Sequence changes in a nanobody against a RESA N-terminal domain-containing protein

The binder covered a mostly helical surface where acidic side chains lay among hydrophobic ones, with a loop at one edge. The target was a Plasmodium RESA N-terminal domain-containing protein from Thermoprotei, possibly a single domain of it, and the binder was a nanobody. All structures, and the effect of every change, were inferred by computation rather than measured.

Target sequence: MSNTGDCLDHYIKAVDEGGSHVDSEPEKTLETLYKVFEEIIKILAYHHNVEDVMSRVEFFGEWSIEDLTNTINQLSEVYGEEIILLWDDILAFYTLNEKDPSKIKEMLDLFKIFLIKISSEICREK

Starting nanobody: QVQLVESGGGLVQPGGSLRLSCAASGFLITIRTGGWYRQAPGKQRELVARFFSSGITVYADSVKGRFTISGDNAKNTVYLQMNSLKPEDTAVYYCNAYIRDEAAGGKVPLYWGQGTQVTVSS

Predicted starting complex, target first:
């Protein structure tokens, strides 16, 4: 089950690479950030046994935005409001296709700091 | 109970202005983020504008330069200043906000208002 090598490293790397292209390809950067955060939410749901959302997803076979948001709300009991505020940012930027590179960079930096913190907490390798 | 109530809607001529308010009521609460959405008859609800705790604001392309979202933490209110209104802005406007509730242990649920009608007559 641990054949990925590093717990969240490839997600953090993907965010960094998205950041290097934000000036030229802001839409691709936003898509990357949204998809990474979506995957992180699913990973955290599994790690913390968010059973009501996972049961619904198992029944319907897909994750909706409402499922992701409900998961975030429950995870905030562990991670505080930071995870809610980051999700709200990324979802709105992605939905509105924000193109301002300075706004995207600010959000990206906060998200990366959060990912590093999460990685240190859930990816204890020894 | 925490509630969000929209106000400020109404009938306005094209080119006119309206200011929508979204007031949160509750004990020891703080609005963390908030946004405005709108839904025209027969259409899906769409995000119009959102503000974040960092001070960043984002807008739908259709309203950029005409609408301004702001918040007043002292009054627990989110505002949407709508200028240069067009008939296509006609919709029911809804606000939502993540609101920190200290009496509930510092949880930050998402709340929605009931909506306020904006009609721009052509």
């Amino acid at each position: 089950m641990s054949n990925t090598g590093d717990c969240l490293d490839h997600y953090i790397k993907a965010v960094d690479e998205g950041g290097s292209h934000v000036d030229s390809e802001p839409e691709k950067t936003l898509e990357t950030l949204y998809k990474v955060f979506e995957e992180i939410i699913k990973i955290l749901a599994y790690h913390h046994n968010v059973e009501d959302v996972m049961s619904r997803v198992e029944f319907f076979g897909e994750w909706s935005i409402e499922d992701l948001t409900n998961t975030i709300n429950q995870l905030s009991e562990v991670y505080g409001e930071e995870i809610i505020l980051l999700w709200d940012d990324i979802l709105a930027f992605y939905t509105l296709n924000e193109k301002d590179p300075s706004k995207i960079k600010e959000m990206l930096d906060l998200f990366k700091i959060f990912l590093i913190k999460i990685s240190s907490e859930i990816c204890r390798e020894k | 109970q925490v509630q969000l109530v929209e106000s400020g809607g109404g009938l306005v001529q094209p080119g006119g202005s309206l200011r929508l308010s979204c007031a949160a009521s509750g004990f020891l609460i703080t609005i963390r983020t908030g946004g405005w959405y709108r839904q025209a008859p027969g259409k899906q609800r769409e995000l119009v504008a959102r503000f974040f705790s960092s001070g960043i604001t984002v807008y739908a392309d259709s309203v950029k330069g005409r609408f301004t979202i702001s918040g007043d933490n002292a009054k627990n209110t989110v505002y949407l200043q709508m200028n240069s209104l067009k008939p296509e802005d006609t919709a029911v406007y809804y606000c939502n906000a993540y609101i920190r509730d200290e009496a509930a242990g510092g949880k930050v649920p998402l709340y929605w208002g009931q909506g306020t009608q904006v009609t721009v007559s052509s």

Numbering runs sequentially along each chain and follows no antibody scheme. Every change was made in the binder, on the best design so far, called the baseline.

In round 1, V108->L in CDR3 left the nanobody a stronger predicted binder. Valine had only grazed the target's E81 and I84, whereas leucine rested against both and reached L85, as the binder's R32 now did too. The longer side chain probably filled space that valine could not. This became the baseline.

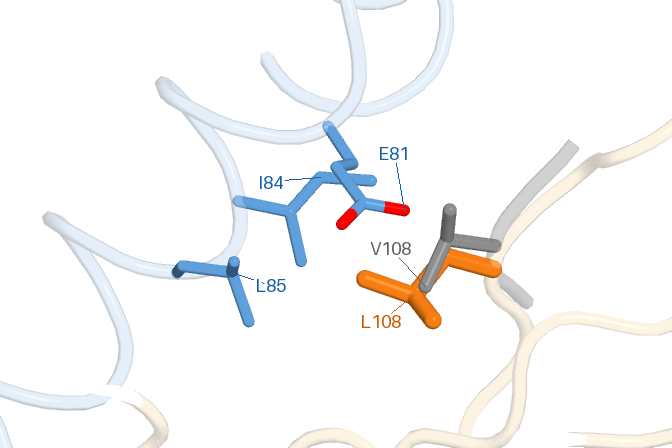
V108->L, with the old side chain in gray, the new one in orange, and target residues E81, I84 and L85 in blue. Each close-up shows one of several predicted models, with close polar atoms joined by dashes; the text follows the consensus of the predictions, so the two can differ.

In round 2, F52->Y and S53->V in CDR2, with Y98->N and R100->K in CDR3, pushed predicted binding far downward. In the baseline, F52 lay against the target's D88, D89, A92 and F93, Y98 covered its I84 and D88, and R100 paired with its E81. The variant could not be placed reliably, and no single change could be blamed.

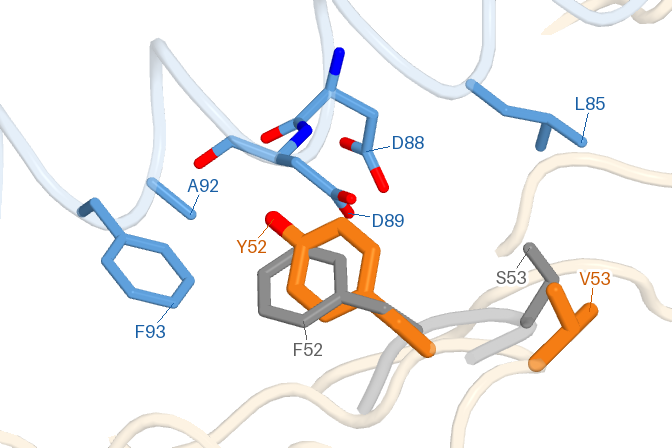
F52->Y and S53->V laid onto the earlier pose, near target L85, D88, D89, A92 and F93.

In round 3, R32->Y, S53->D, S54->G and K107->S severely compromised predicted affinity. The serines and the lysine had made only glancing contact, but R32 in CDR1 had formed a salt bridge with target E81. No dependable pose emerged. Removing positive charge and adding negative charge may have suited this acidic surface poorly.

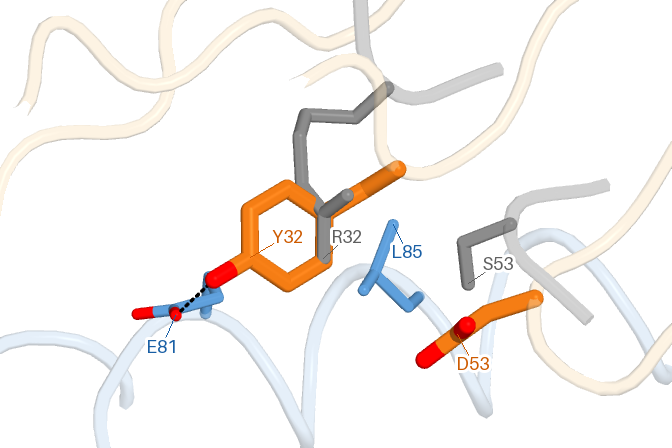
R32->Y and S53->D beside target E81 and L85.

Round 4 changed the binder by V58->R in CDR2, and a large impairment of modelled binding followed. Valine had sat against the target's F93, L96 and E98. Arginine's position was uncertain, but a long, charged side chain probably fitted this largely nonpolar patch badly, despite the glutamate nearby.

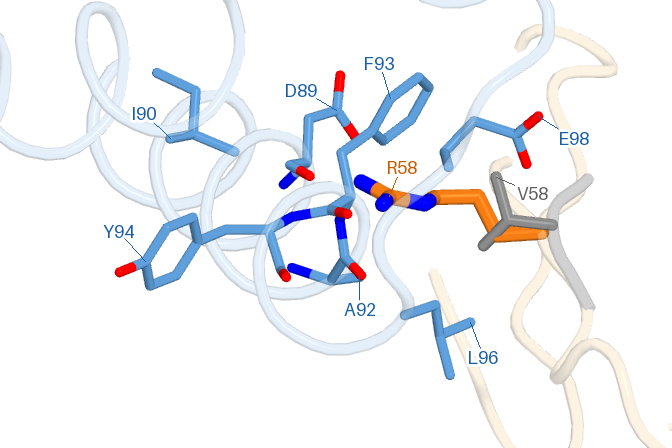
V58->R laid onto the earlier pose, among target residues including F93, L96 and E98.

In round 5, I56->V in CDR2 left an about equally good binder in the prediction. Valine kept the contacts with target F93 and K103 and lost the one with E106, which apparently mattered little. The baseline retained isoleucine.

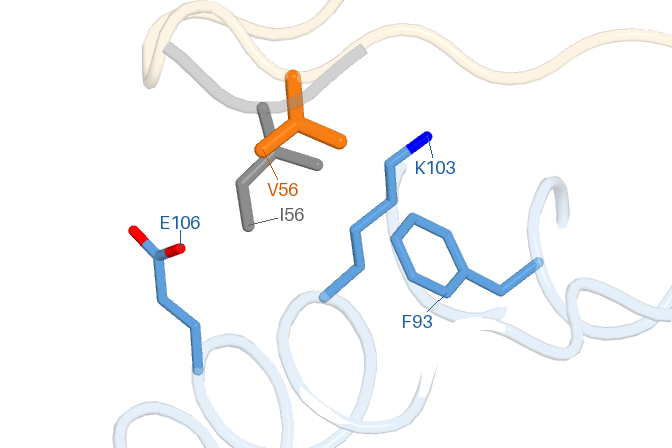
I56->V beside target F93, K103 and E106.

In round 6, V58->E drove computed binding sharply down, with no trustworthy pose. Glutamate would have put a charge by the target's F93 and L96 and might have repelled its E98. Since both charge signs had fared badly here, loss of hydrophobic packing was the simpler explanation.

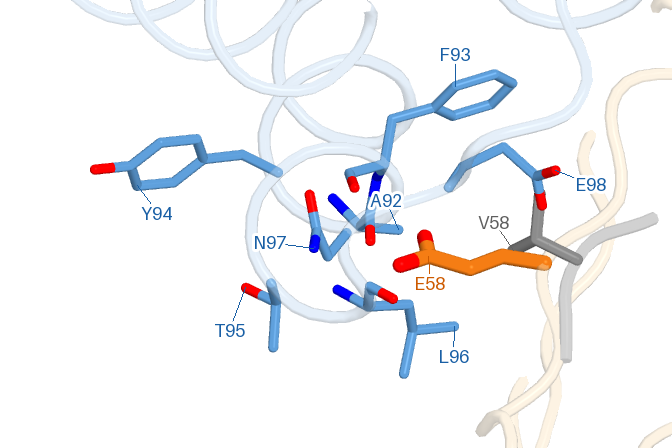
V58->E laid onto the earlier pose, along target residues A92 to E98.

In round 7, the Y98->H mutation greatly reduced expected affinity. Tyrosine had lain against target I84 and D88, and the variant had no convincing placement. The smaller, more polar histidine ring presumably covered that isoleucine less well.

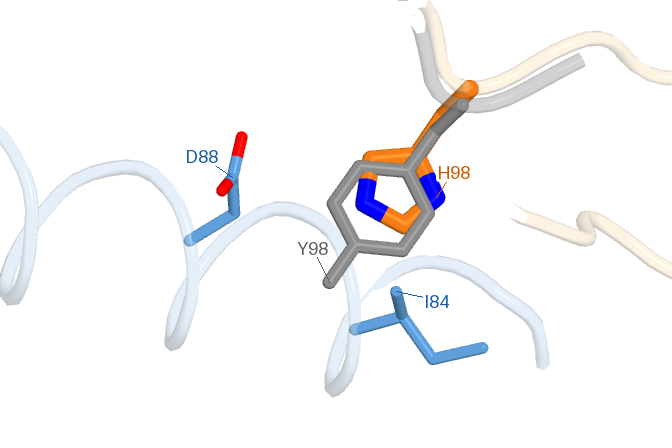
Y98->H beside target I84 and D88.

Round 8 introduced R50->A in CDR2, and what followed was a severe loss of predicted binding. Arginine had both leaned on target D88 and formed a salt bridge with it. Alanine has neither the reach nor the charge, which probably explained why no reliable complex was found.

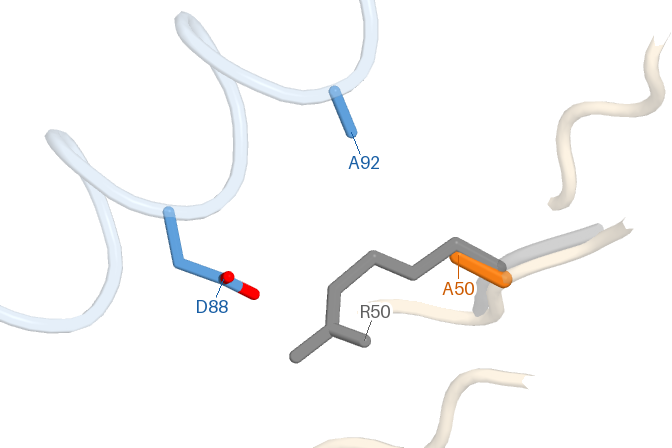
R50->A beside target D88 and A92.

In round 9, F52->Y, S53->M, S54->F and T57->Y made the nanobody a far weaker predicted binder. The serines had just brushed target L85 and E106, and T57 had a backbone hydrogen bond to target K103. Every replacement was larger, so CDR2 may have become crowded, though the pose was too uncertain to tell. F52->Y had now appeared in two unfavorable sets, but never alone.

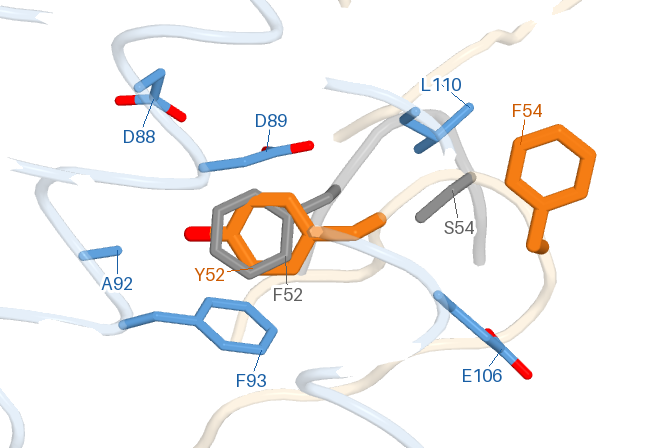
F52->Y and S54->F near target D88, D89, A92, F93, E106 and L110.

In round 10, R32->L, F52->L, Y59->R and Y98->P sent modelled binding steeply downward. The set removed the charge that paired with target E81, along with the rings lying on target F93 and I84, and proline may also have distorted the base of CDR3. With no credible pose, the contributions could not be separated.

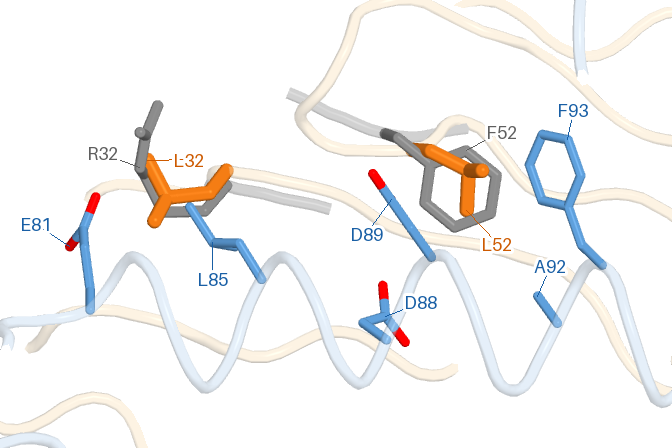
F52->L and R32->L laid onto the earlier pose, near target E81, L85, D88, D89, A92 and F93.

In round 11, T33->N, S53->M, S54->N and L108->W badly compromised predicted affinity. T33 in CDR1 had hydrogen-bonded to target D88, and L108 had fitted against target E81, I84 and L85. A disturbed hydrogen bond or an oversized tryptophan was plausible, but the variant's placement remained unresolved.

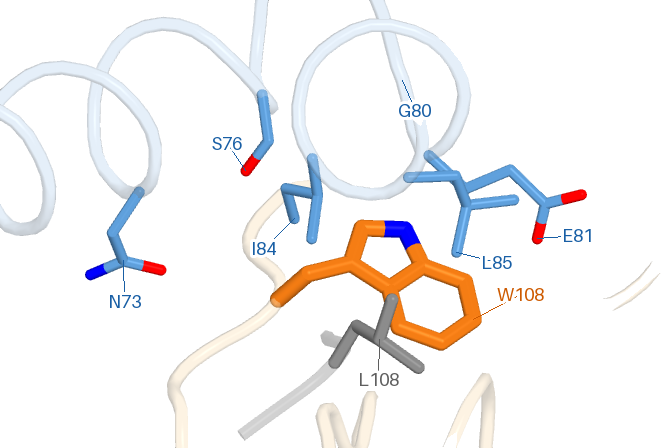
L108->W among target residues including E81, I84 and L85.

Round 12 changed the binder, still the design from round 1, by F52->L alone, and predicted binding was enhanced. Leucine stayed against target D88, D89 and F93 and gave up A92, while the neighboring binder residue S53 settled onto target L85. The smaller side chain may have let CDR2 seat more closely. This became the baseline. The same change had been part of the round 10 set, showing that a poor combination can hide a useful member.

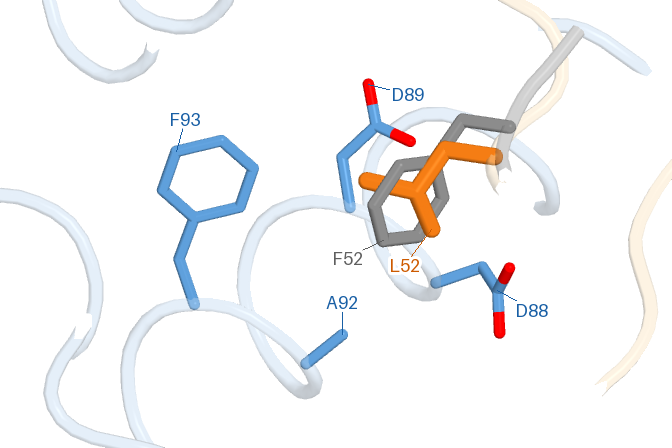
F52->L beside target D88, D89, A92 and F93.

In round 13, S54->T, V58->L, Y98->F and P109->R left a stronger binder in the model. L58 lay against target A92, F93 and E98, trading L96 for A92. F98 kept tyrosine's contacts with target I84 and D88, suggesting that the hydroxyl was dispensable. T54 only skimmed target D89, E106 and L110, and position 109 had no lasting contact before or after. The binder's R50 lost its packing against D88 but kept the salt bridge. No change could be credited individually, and all four entered the baseline.

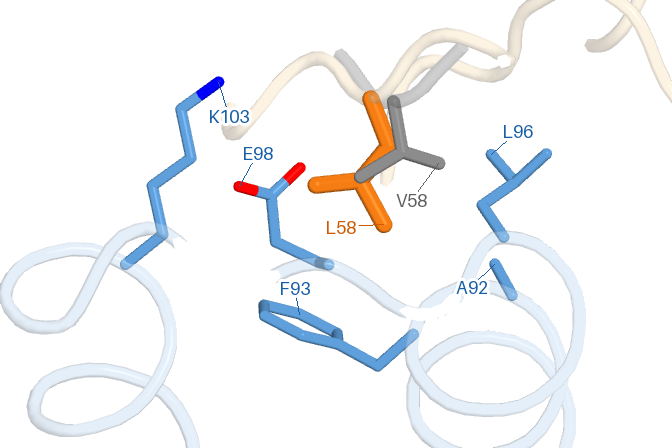
V58->L among target A92, F93, L96, E98 and K103.

In round 14, F98->L basically did not move predicted binding. Leucine met the same target residues, I84 and D88. Taken with the histidine result, this suggested that the site needed hydrophobic bulk more than an aromatic ring. The baseline kept phenylalanine.

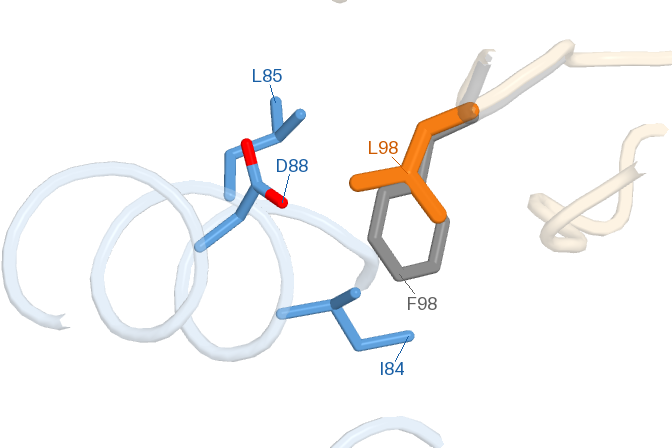
F98->L beside target I84, L85 and D88.

In round 15, the R32->K mutation left computed affinity about where it was. Lysine reproduced both the salt bridge to target E81 and the contact with L85, so either long, positive side chain seemed to serve. Arginine was retained.

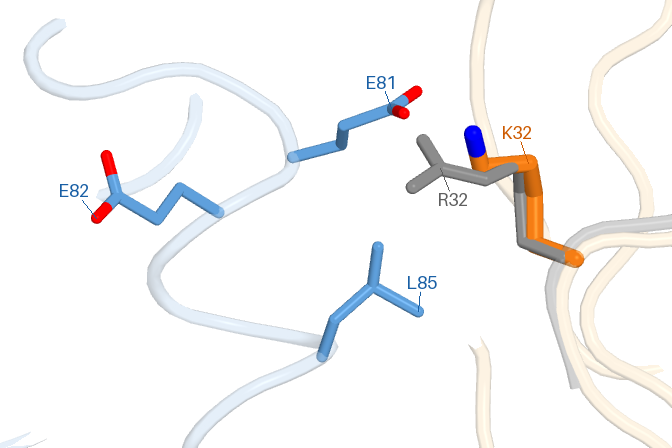
R32->K beside target E81, E82 and L85.

Round 16 combined R50->V, T57->S, Y59->F and L108->Y, and a large impairment of predicted binding followed. V50 lost the salt bridge to target D88 and scarcely reached A92 and L96, while the binder's F98 also came away from D88. Y108 lay against target E81 but no longer against I84 or L85. S57 preserved the backbone hydrogen bond to target K103, and position 59 stayed marginal. The losses at 50 and 108 were the likeliest causes, the former agreeing with round 8, though neither was isolated here.

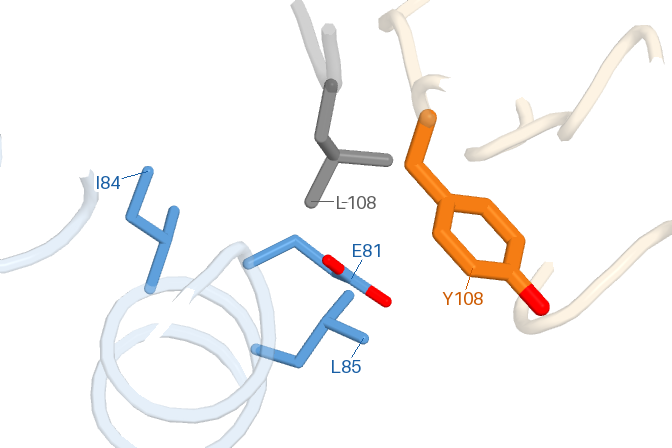
L108->Y beside target E81, I84 and L85.

In round 17, L58->D produced a much weaker predicted binder, with no secure placement. Aspartate replaced the leucine that had rested on target A92, F93 and E98. As with arginine and glutamate earlier, the probable cost was a charge against a mostly hydrophobic patch.

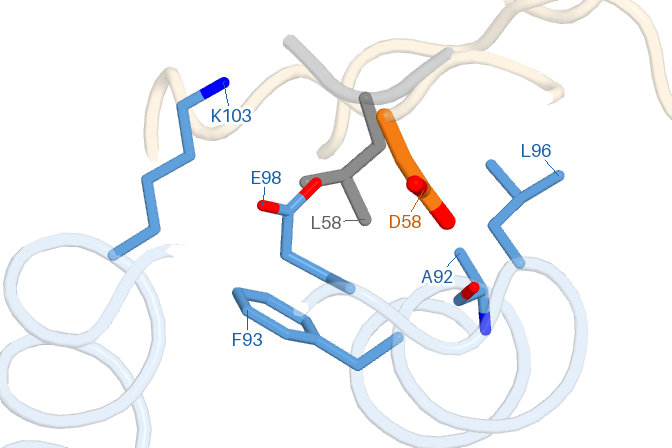
L58->D laid onto the earlier pose, near target A92, F93, L96, E98 and K103.

In round 18, L108->F pushed expected binding neither up nor down to any real degree. Phenylalanine covered target E81, I84 and L85 just as leucine had, and its extra bulk apparently added nothing. Leucine stayed.

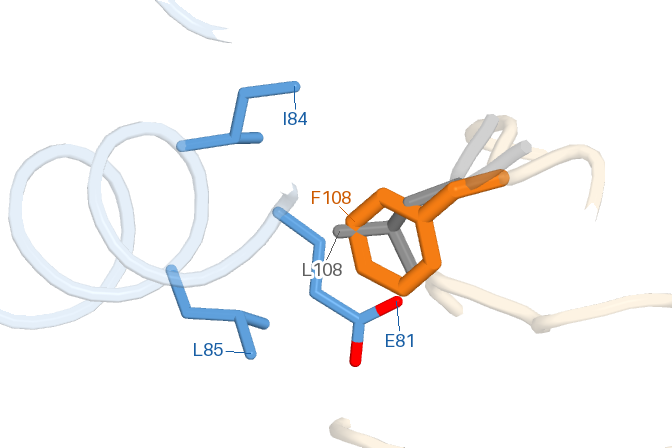
L108->F beside target E81, I84 and L85.

The best design was the baseline from round 13, carrying F52->L, S54->T, V58->L, Y98->F, V108->L and P109->R. It was predicted to bind far better than the starting nanobody, and its interface was modelled with confidence.

Final nanobody: QVQLVESGGGLVQPGGSLRLSCAASGFLITIRTGGWYRQAPGKQRELVARFLSTGITLYADSVKGRFTISGDNAKNTVYLQMNSLKPEDTAVYYCNAFIRDEAAGGKLRLYWGQGTQVTVSS

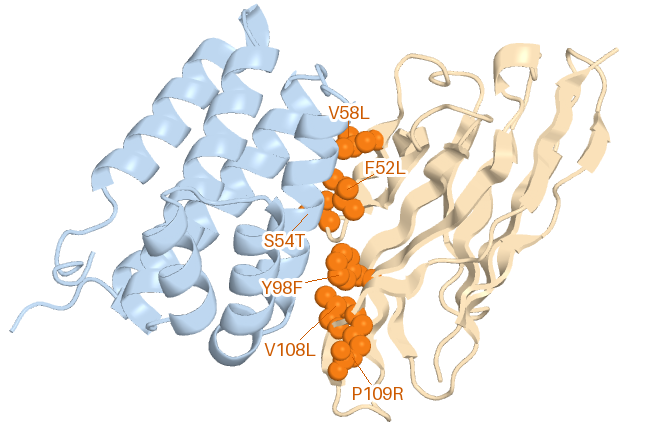
The whole final complex, with the target in pale blue, the binder in pale orange, and side chains that differ from the start as orange spheres.

Overall, the predictions favored a binder that met the target's acidic residues with positive charge. In the final model, the binder's R50 paired with D88, R32 and R100 with E81, K107 with E77, and framework K64 with E98. Only positions 50 and 32 among these were changed alone: alanine at 50 was very costly, while lysine served at 32. Hydrogen bonds ran from the binder's T33 to D88, from S53 to D89, and from T57, through the backbone, to K103.

Between the charges, the predictions favored hydrophobic side chains of suitable size. Against the target's I84 and L85, that meant leucine or phenylalanine at binder position 108, with phenylalanine or leucine at 98 also covering I84, where tyrosine fitted too. Around the target's F93, it meant leucine in preference to phenylalanine at 52, isoleucine or valine at 56, and leucine or valine at 58, with framework L47 resting on target T95 and L96 nearby. The clearest things to avoid were a charge of either sign at 58, histidine at 98, and loss of the arginine at 50. Tyrosine at 52 and tyrosine or tryptophan at 108 appeared only in unfavorable combinations, so the evidence against them was weaker.